The target is a rubrerythrin diiron-binding domain-containing protein.

Target sequence: MVIIKKLSKMIGEELNDAEKYIECALKYKDEHPALAKLFAALSSEEMEHHNRLHAAVVQIINEYRQTQGEPPEAMQAVYDYVHEQQIEKATEIKLMQATFREP

Starting nanobody, numbered sequentially along the chain: EVQLVESGGGLVQPGGSLRLSCAASGFSSILRYDIGWVRRAPGKGEELVARTFPVYGDTSYADSVKGRFTISADISKNTAYLQMNSLRVEDTAVYYCAKADSSYLSLSDFSKYWGQGTLVTVSS

Predicted complex (target, then binder):
Amino acid sequence: MVIIKKLSKMIGEELNDAEKYIECALKYKDEHPALAKLFAALSSEEMEHHNRLHAAVVQIINEYRQTQGEPPEAMQAVYDYVHEQQIEKATEIKLMQATFREP
Amino acid sequence: EVQLVESGGGLVQPGGSLRLSCAASGFSSILRYDIGWVRRAPGKGEELVARTFPVYGDTSYADSVKGRFTISADISKNTAYLQMNSLRVEDTAVYYCAKADSSYLSLSDFSKYWGQGTLVTVSS
């Protein structure tokens, strides 16, 4: 499904932005604490964008199942692989966000 | 790989509270997994009472515990929690922390990876 590929690409972009922001937050935590807090907040906002796009993907797949049946096995395998990569990236970002919040 | 160790069970009176802990160890963060609490009462099958996918902040509860139980995760301690309030005699069970690999298809399988369990007894 072409729309799932497009949404998956957009999710990757949101995760990349979230990563850039939290990396900046960690880098400037001591030297520019107010700016670092802004970067951490921006990172969290990008993660919320990622969550919403993921929910849209899930909804589209569920609707496909209701009207078309199970997606082809090859399609399921590709989407599961892409999702696993996105989970790995999102996990790294959330760990960095947790690190930022530690004293 | 990931190992799950439950704790916090015990004997409690009806209306009481307990907090169960699921400590995750091994090679990855608890954030990678859809984490669930499954309970098994004597003579009964398995019931998934709560689940969370920490990456997405997603939670859901069985109707039998909704409003009384709260699942959460603490990233810094690599631990998931089940806060059980307003406990009832029918909540008596062995509680297992379980993990599932995520699926794009919203289907999580909690049948493969369980901890050892912690006994919760709700009795006068």

All structures and binding outcomes described here come from prediction, and none has been measured.

The first step is S29T+Y56G, in the binder's CDR1 and CDR2, and predicted binding is reduced. S29 only grazes target T91, but Y56 lies against target H50, H54 and H83 and hydrogen-bonds to the latter two. The variant cannot be placed reliably on the target. Losing the tyrosine is the likelier cause, though the two replacements are not separated.

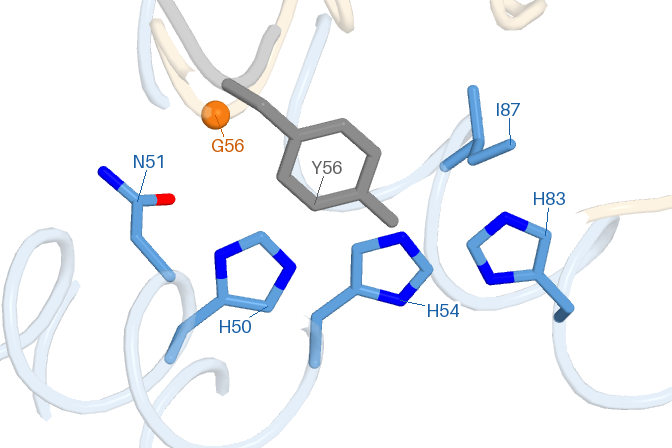
Y56G beside target H50, H54 and H83, with the old side chain in gray, the new in orange and target residues in blue. These views use one predicted model apiece and draw its polar contacts as dashes; the text goes by what most predictions agree on, which may be fewer bonds.

Next comes L105E in CDR3, again on the starting nanobody. Predicted affinity falls. The leucine rests on target I61 and Q76, and its backbone hydrogen-bonds to target R65. With glutamate, no dependable binding pose emerges, perhaps because a charge is costly to bury against I61.

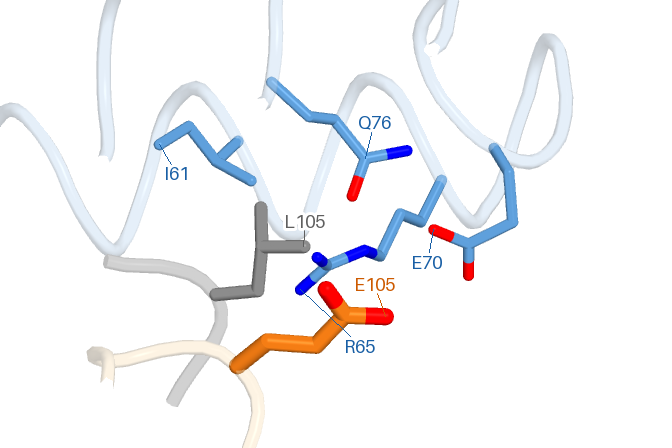
L105E with target I61, R65, E70 and Q76.

With L31D+R32M in CDR1, predicted binding is reduced, and the starting nanobody remains the working design. L31 leans on target K94, while R32 touches target T91 and forms salt bridges with E84 and E88. The variant's placement is too uncertain to show new contacts, and neither replacement can be blamed alone.

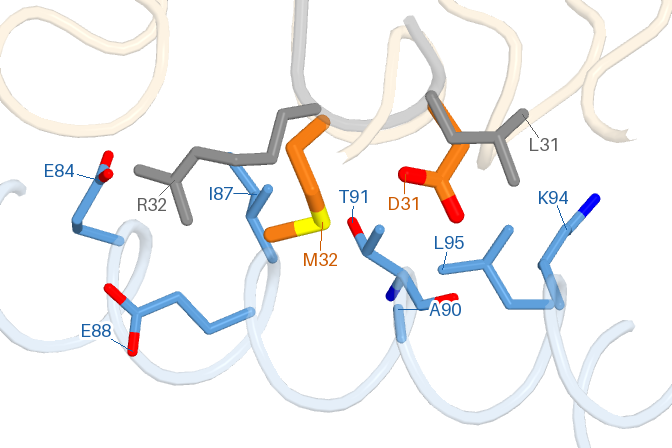
L31D+R32M laid onto the earlier design's pose, near target E84, E88, T91 and K94.

S102T+S103R in CDR3 improves predicted binding, and both replacements enter the working design. Their own contacts do not explain why. The serines skim the target around D80, H83, E84 and I87; afterwards T102 has no consistent partner and R103 merely brushes D80. Elsewhere, binder V55 settles against target A90 and T91, so the pair may help by adjusting how the nanobody sits.

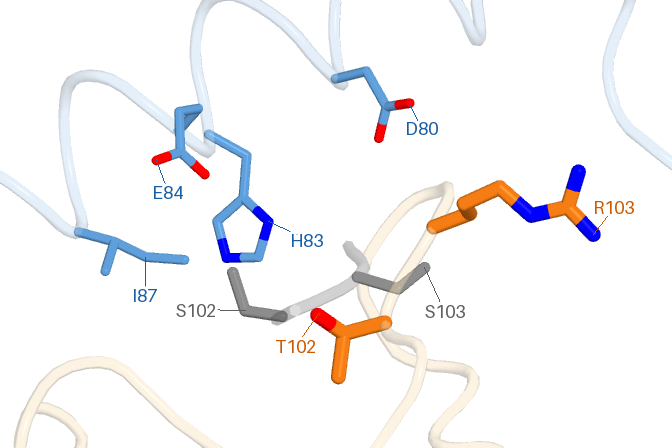
S102T+S103R facing target D80, H83, E84 and I87.

The next step is G57D in CDR2, and predicted affinity rises sharply. The glycine hardly reaches target N51, whereas the aspartate hydrogen-bonds to it and forms a salt bridge with target K94. A short acidic side chain seems well matched to this spot, where an amide and a positive charge are both within reach. D57 is carried forward.

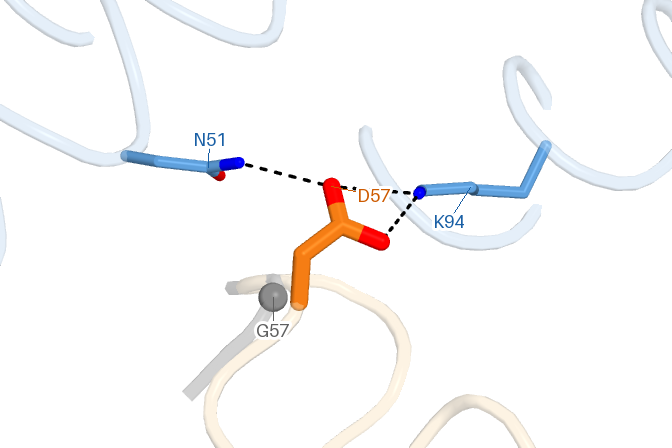
G57D with target N51 and K94.

Y104L in CDR3 leaves predicted binding essentially unchanged and is not kept. The tyrosine, which began among target H54, V57, I61, Y79 and H83, by now lies against target R65 and Q76 and hydrogen-bonds to Q76. Leucine makes only glancing contact with target I61 and D80, which suggests that the tyrosine adds little in its present position.

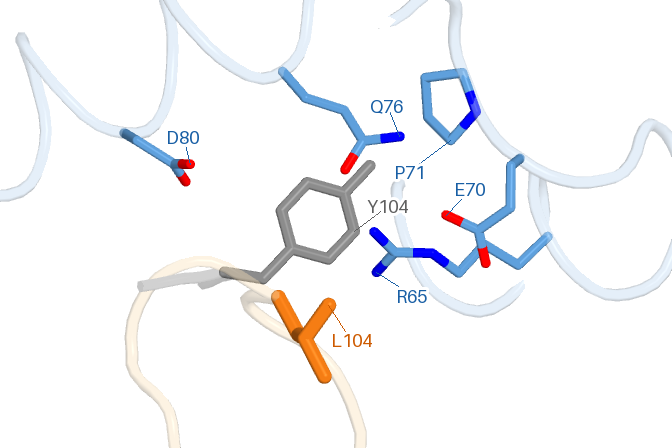
Y104L near target R65, Q76 and D80.

At the same position, Y104I improves predicted binding and joins the working design. In place of the tyrosine's contacts, isoleucine nestles against target I61, Q76 and Y79, and its backbone hydrogen-bonds to target D80. Its neighbours gain backbone hydrogen bonds too, binder T102 with target H83 and binder L105 with target R65. Since leucine is the same size and brings no gain, the benefit probably comes from shape: isoleucine branches next to the backbone and may seat the loop better.

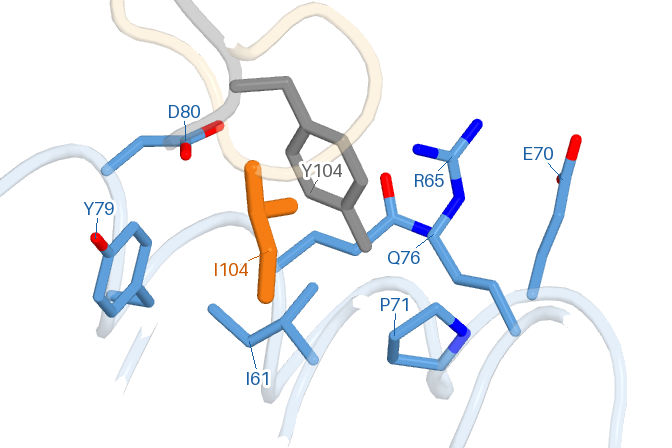
Y104I among target I61, Q76, Y79 and D80.

With L105G, predicted affinity falls. Glycine keeps the backbone hydrogen bond to target R65 but has nothing to replace the leucine's packing against target E70 and Q76. The loop also rearranges: binder T102 loses its bond to target H83, and binder R103 leaves target D80 for Q76, close to the like charge of R65. The leucine appears to help hold CDR3 in place, and it stays.

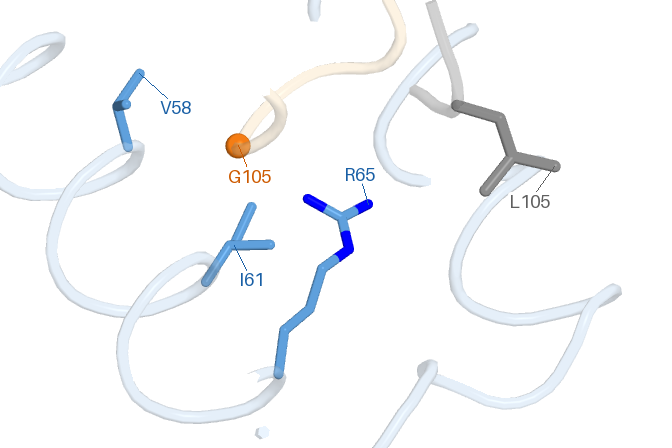
L105G near target V58, I61 and R65, with the old binder laid onto the new pose.

Predicted binding is reduced by L105N, so this replacement is dropped. Asparagine preserves the backbone bond to target R65 and rests on that residue instead of E70 and Q76, while the bond between binder T102 and target H83 disappears again. Asparagine is close to leucine in size, so nonpolar character seems to matter here as well as bulk.

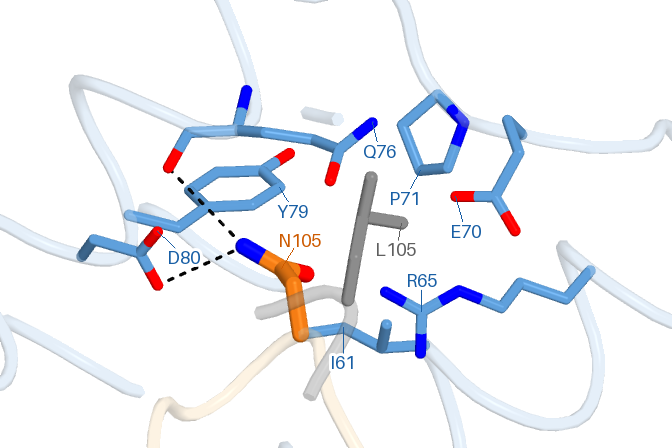
L105N with target R65, E70, P71 and Q76.

Back in CDR1, R32S leaves predicted affinity about where it was. In the working design, the arginine forms a salt bridge with target E84 and lies along target I87 and T91. Serine trades all this for a hydrogen bond to T91. The salt bridge therefore looks dispensable, as those exposed to water often are, but with no gain from the exchange R32 is retained.

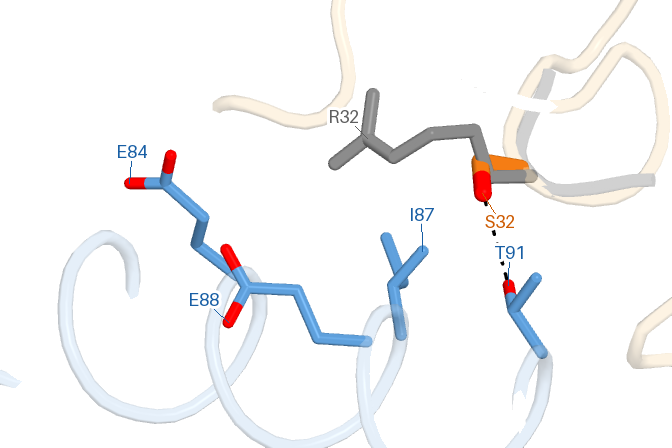
R32S opposite target E84, I87, E88 and T91.

The step Y56Q in CDR2 greatly reduces predicted binding and is discarded. Glutamine still touches target H50 and H54, but it lacks the tyrosine's hydrogen bonds to target H54 and H83 and the backbone bond to N51. Binder R32 also loses its salt bridge with target E84. New packing by binder L31 and F53, on target T91 and I87 respectively, does not compensate. A flexible polar chain seems a poor substitute for a rigid ring tipped with a hydroxyl.

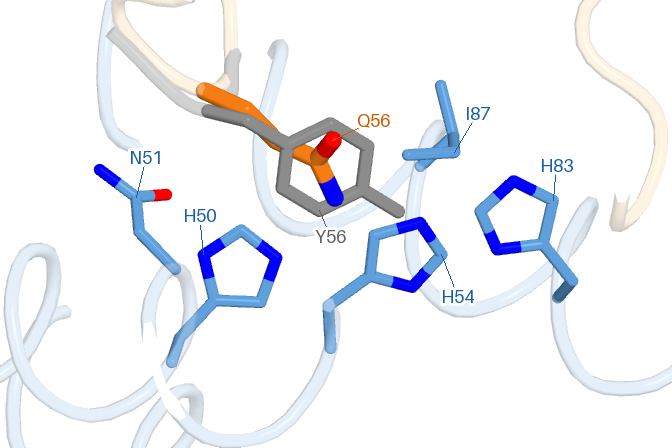
Y56Q beside target H50, N51, H54 and H83.

Y56F removes only that hydroxyl, and predicted affinity falls steeply. Phenylalanine fits against target H50, H54, H83 and I87 and keeps the backbone bond to N51, and binder R103 even gains a salt bridge with target D80. What is missing is the hydrogen bonding to H54 and H83. Glutamine lacks those bonds too, which points to the hydroxyl as a key part of the interface. The working design keeps Y56.

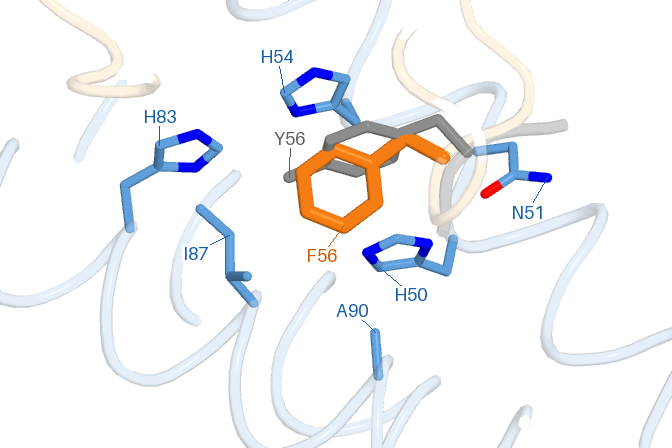
Y56F among target H50, H54, H83 and I87.

With R32A, predicted binding is reduced and the arginine stays. Alanine gives up the salt bridge to target E84 and scarcely reaches target I87 and T91, although binder I75 in the framework picks up contact with target L95. Serine loses the same bridge at no evident cost, so the more useful job of position 32 may be to engage T91, by either packing or hydrogen bonding.

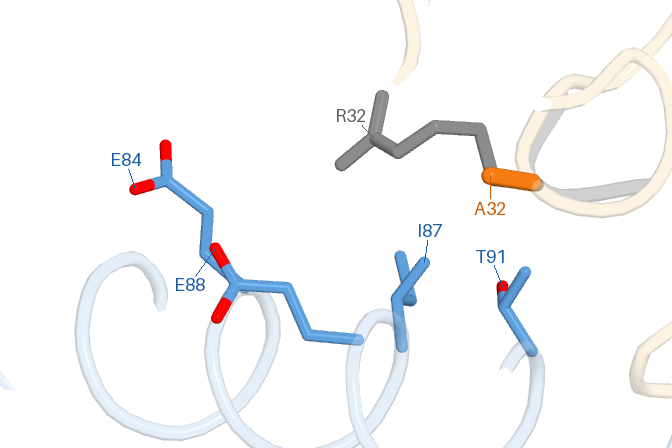
R32A with target E84, I87, E88 and T91.

S29T+L105N combines a CDR1 and a CDR3 replacement, and predicted affinity falls. Threonine, like the serine before it, only grazes target T91. Asparagine has just faint contact with target R65, E70 and Q76, where leucine sits firmly, and binder T102 loses its bond to target H83. L105N alone is already unfavorable and could account for the result. Neither replacement is kept.

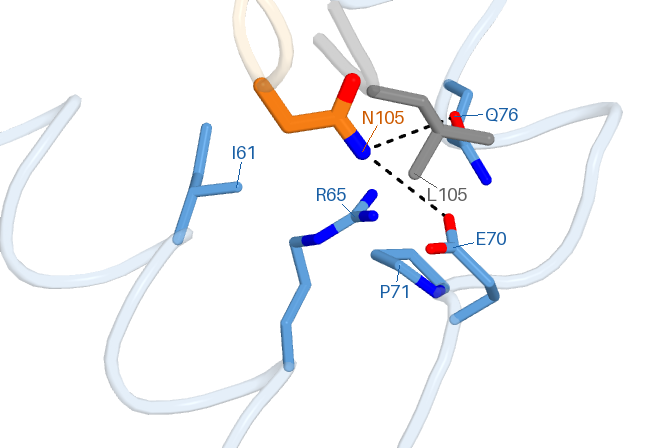
L105N from the paired step, near target R65, E70 and Q76.

L31H in CDR1 reduces predicted binding and is set aside. Leucine spans target K94 and L95, while histidine retains only K94. Binder I75 moves against both of those residues and binder R103 forms a salt bridge with target D80, but binder I104 comes away from target I61. The surface made by L95 and the hydrocarbon stem of K94 plausibly suits leucine better than a polar ring.

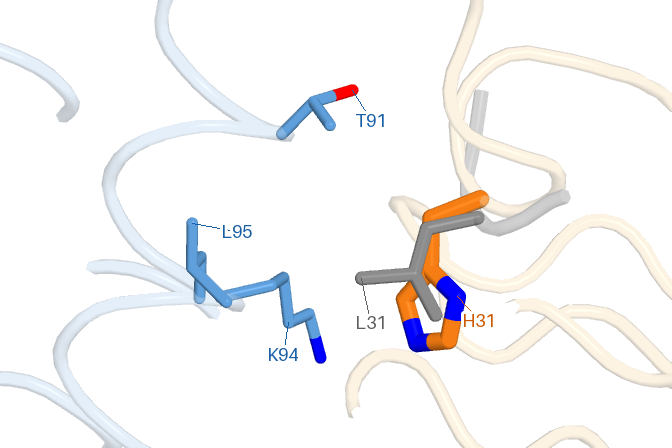
L31H beside target T91, K94 and L95.

For R32K+Y56F, the fall in predicted affinity is large, and the working design stands. Lysine keeps the contacts with target I87 and T91 and moves the salt bridge from E84 to E88. Phenylalanine again rests on the target histidines without the tyrosine's side-chain hydrogen bonds, and binder T102 loses its bond to target H83. The outcome resembles Y56F alone, so it says little about lysine except that it offers no rescue.

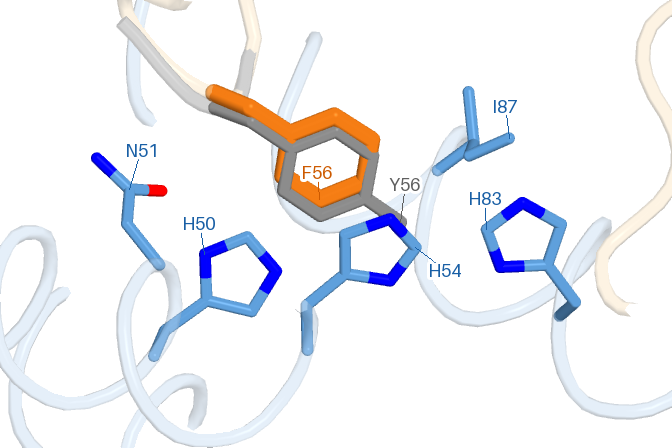
Y56F from the paired step, with target H50, N51, H54 and H83.

In CDR3, I104V reduces predicted binding, so isoleucine is retained. Valine touches target Y79 and H83, but it loses the packing against target I61 and Q76 and the backbone bond to D80. Both side chains branch next to the backbone, so branching alone is apparently insufficient. Isoleucine's extra carbon probably supplies the reach to span this patch.

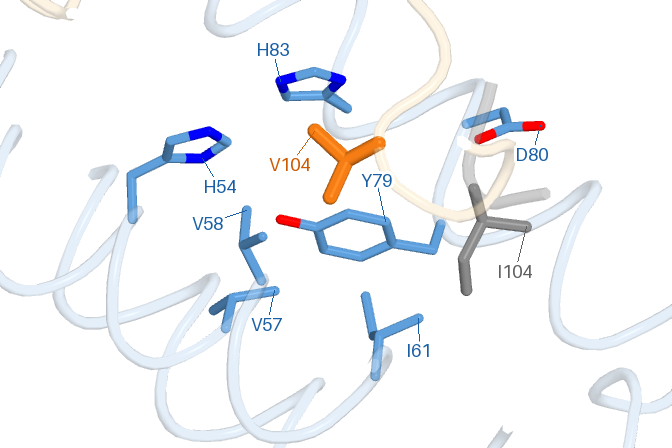
I104V among target I61, Y79, D80 and H83.

T102A, in the same loop, sends predicted affinity sharply down and is not adopted. Alanine keeps the backbone hydrogen bond to target H83 but loses the threonine's contact with target I87. That is a modest change for so large an effect. Threonine may also support the shape of the loop, though the contacts cannot establish this.

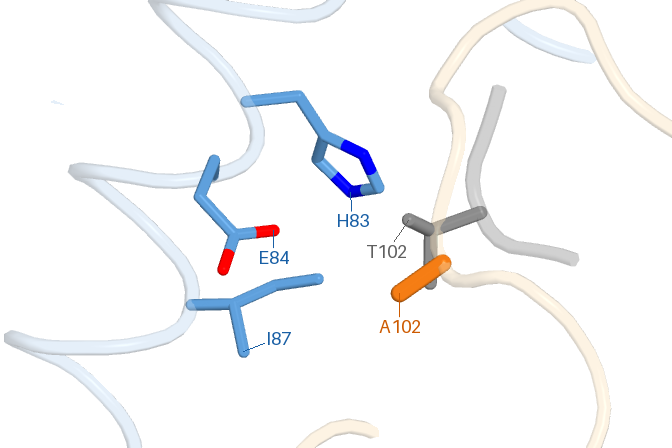
T102A facing target H83, E84 and I87.

The best design overall carries G57D+S102T+S103R+Y104I. Its predicted binding is greatly improved over the start, and its interface is modelled with confidence.

Final sequence: EVQLVESGGGLVQPGGSLRLSCAASGFSSILRYDIGWVRRAPGKGEELVARTFPVYDDTSYADSVKGRFTISADISKNTAYLQMNSLRVEDTAVYYCAKADTRILSLSDFSKYWGQGTLVTVSS

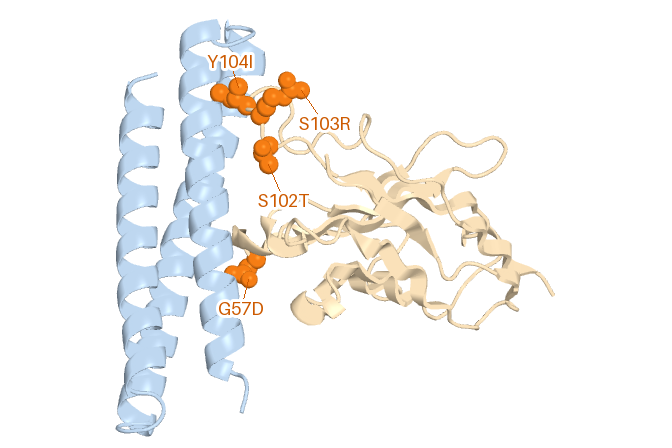
The whole final complex, with the target in pale blue, the binder in pale orange and the side chains that differ from the start as orange spheres.

For this target, the predictions favor precise polar contacts from CDR2. Binder position 56 needs tyrosine, with its ring against target H50 and H54 and its hydroxyl bonding to H54 and H83. Next door, aspartate at 57 engages target N51 and K94.

In CDR3, they favor well-fitted side chains along a backbone that hydrogen-bonds to target H83, D80 and R65. That means threonine at 102 against target I87, isoleucine at 104 across target I61, Q76 and Y79, and leucine at 105 against target E70 and Q76. Binder R103 rests on target D80, but its contribution is never isolated. In CDR1, leucine is preferred to histidine at 31, over target K94 and L95, while position 32 accepts arginine or serine, both of which engage target T91.

The changes most important to avoid are losing the tyrosine's hydrogen bonds at 56 and trimming 102 to alanine. Valine at 104, alanine at 32, and glycine, asparagine or glutamate at 105 also lower predicted affinity. Extra contacts elsewhere, even a new salt bridge, should not be expected to make up for those losses.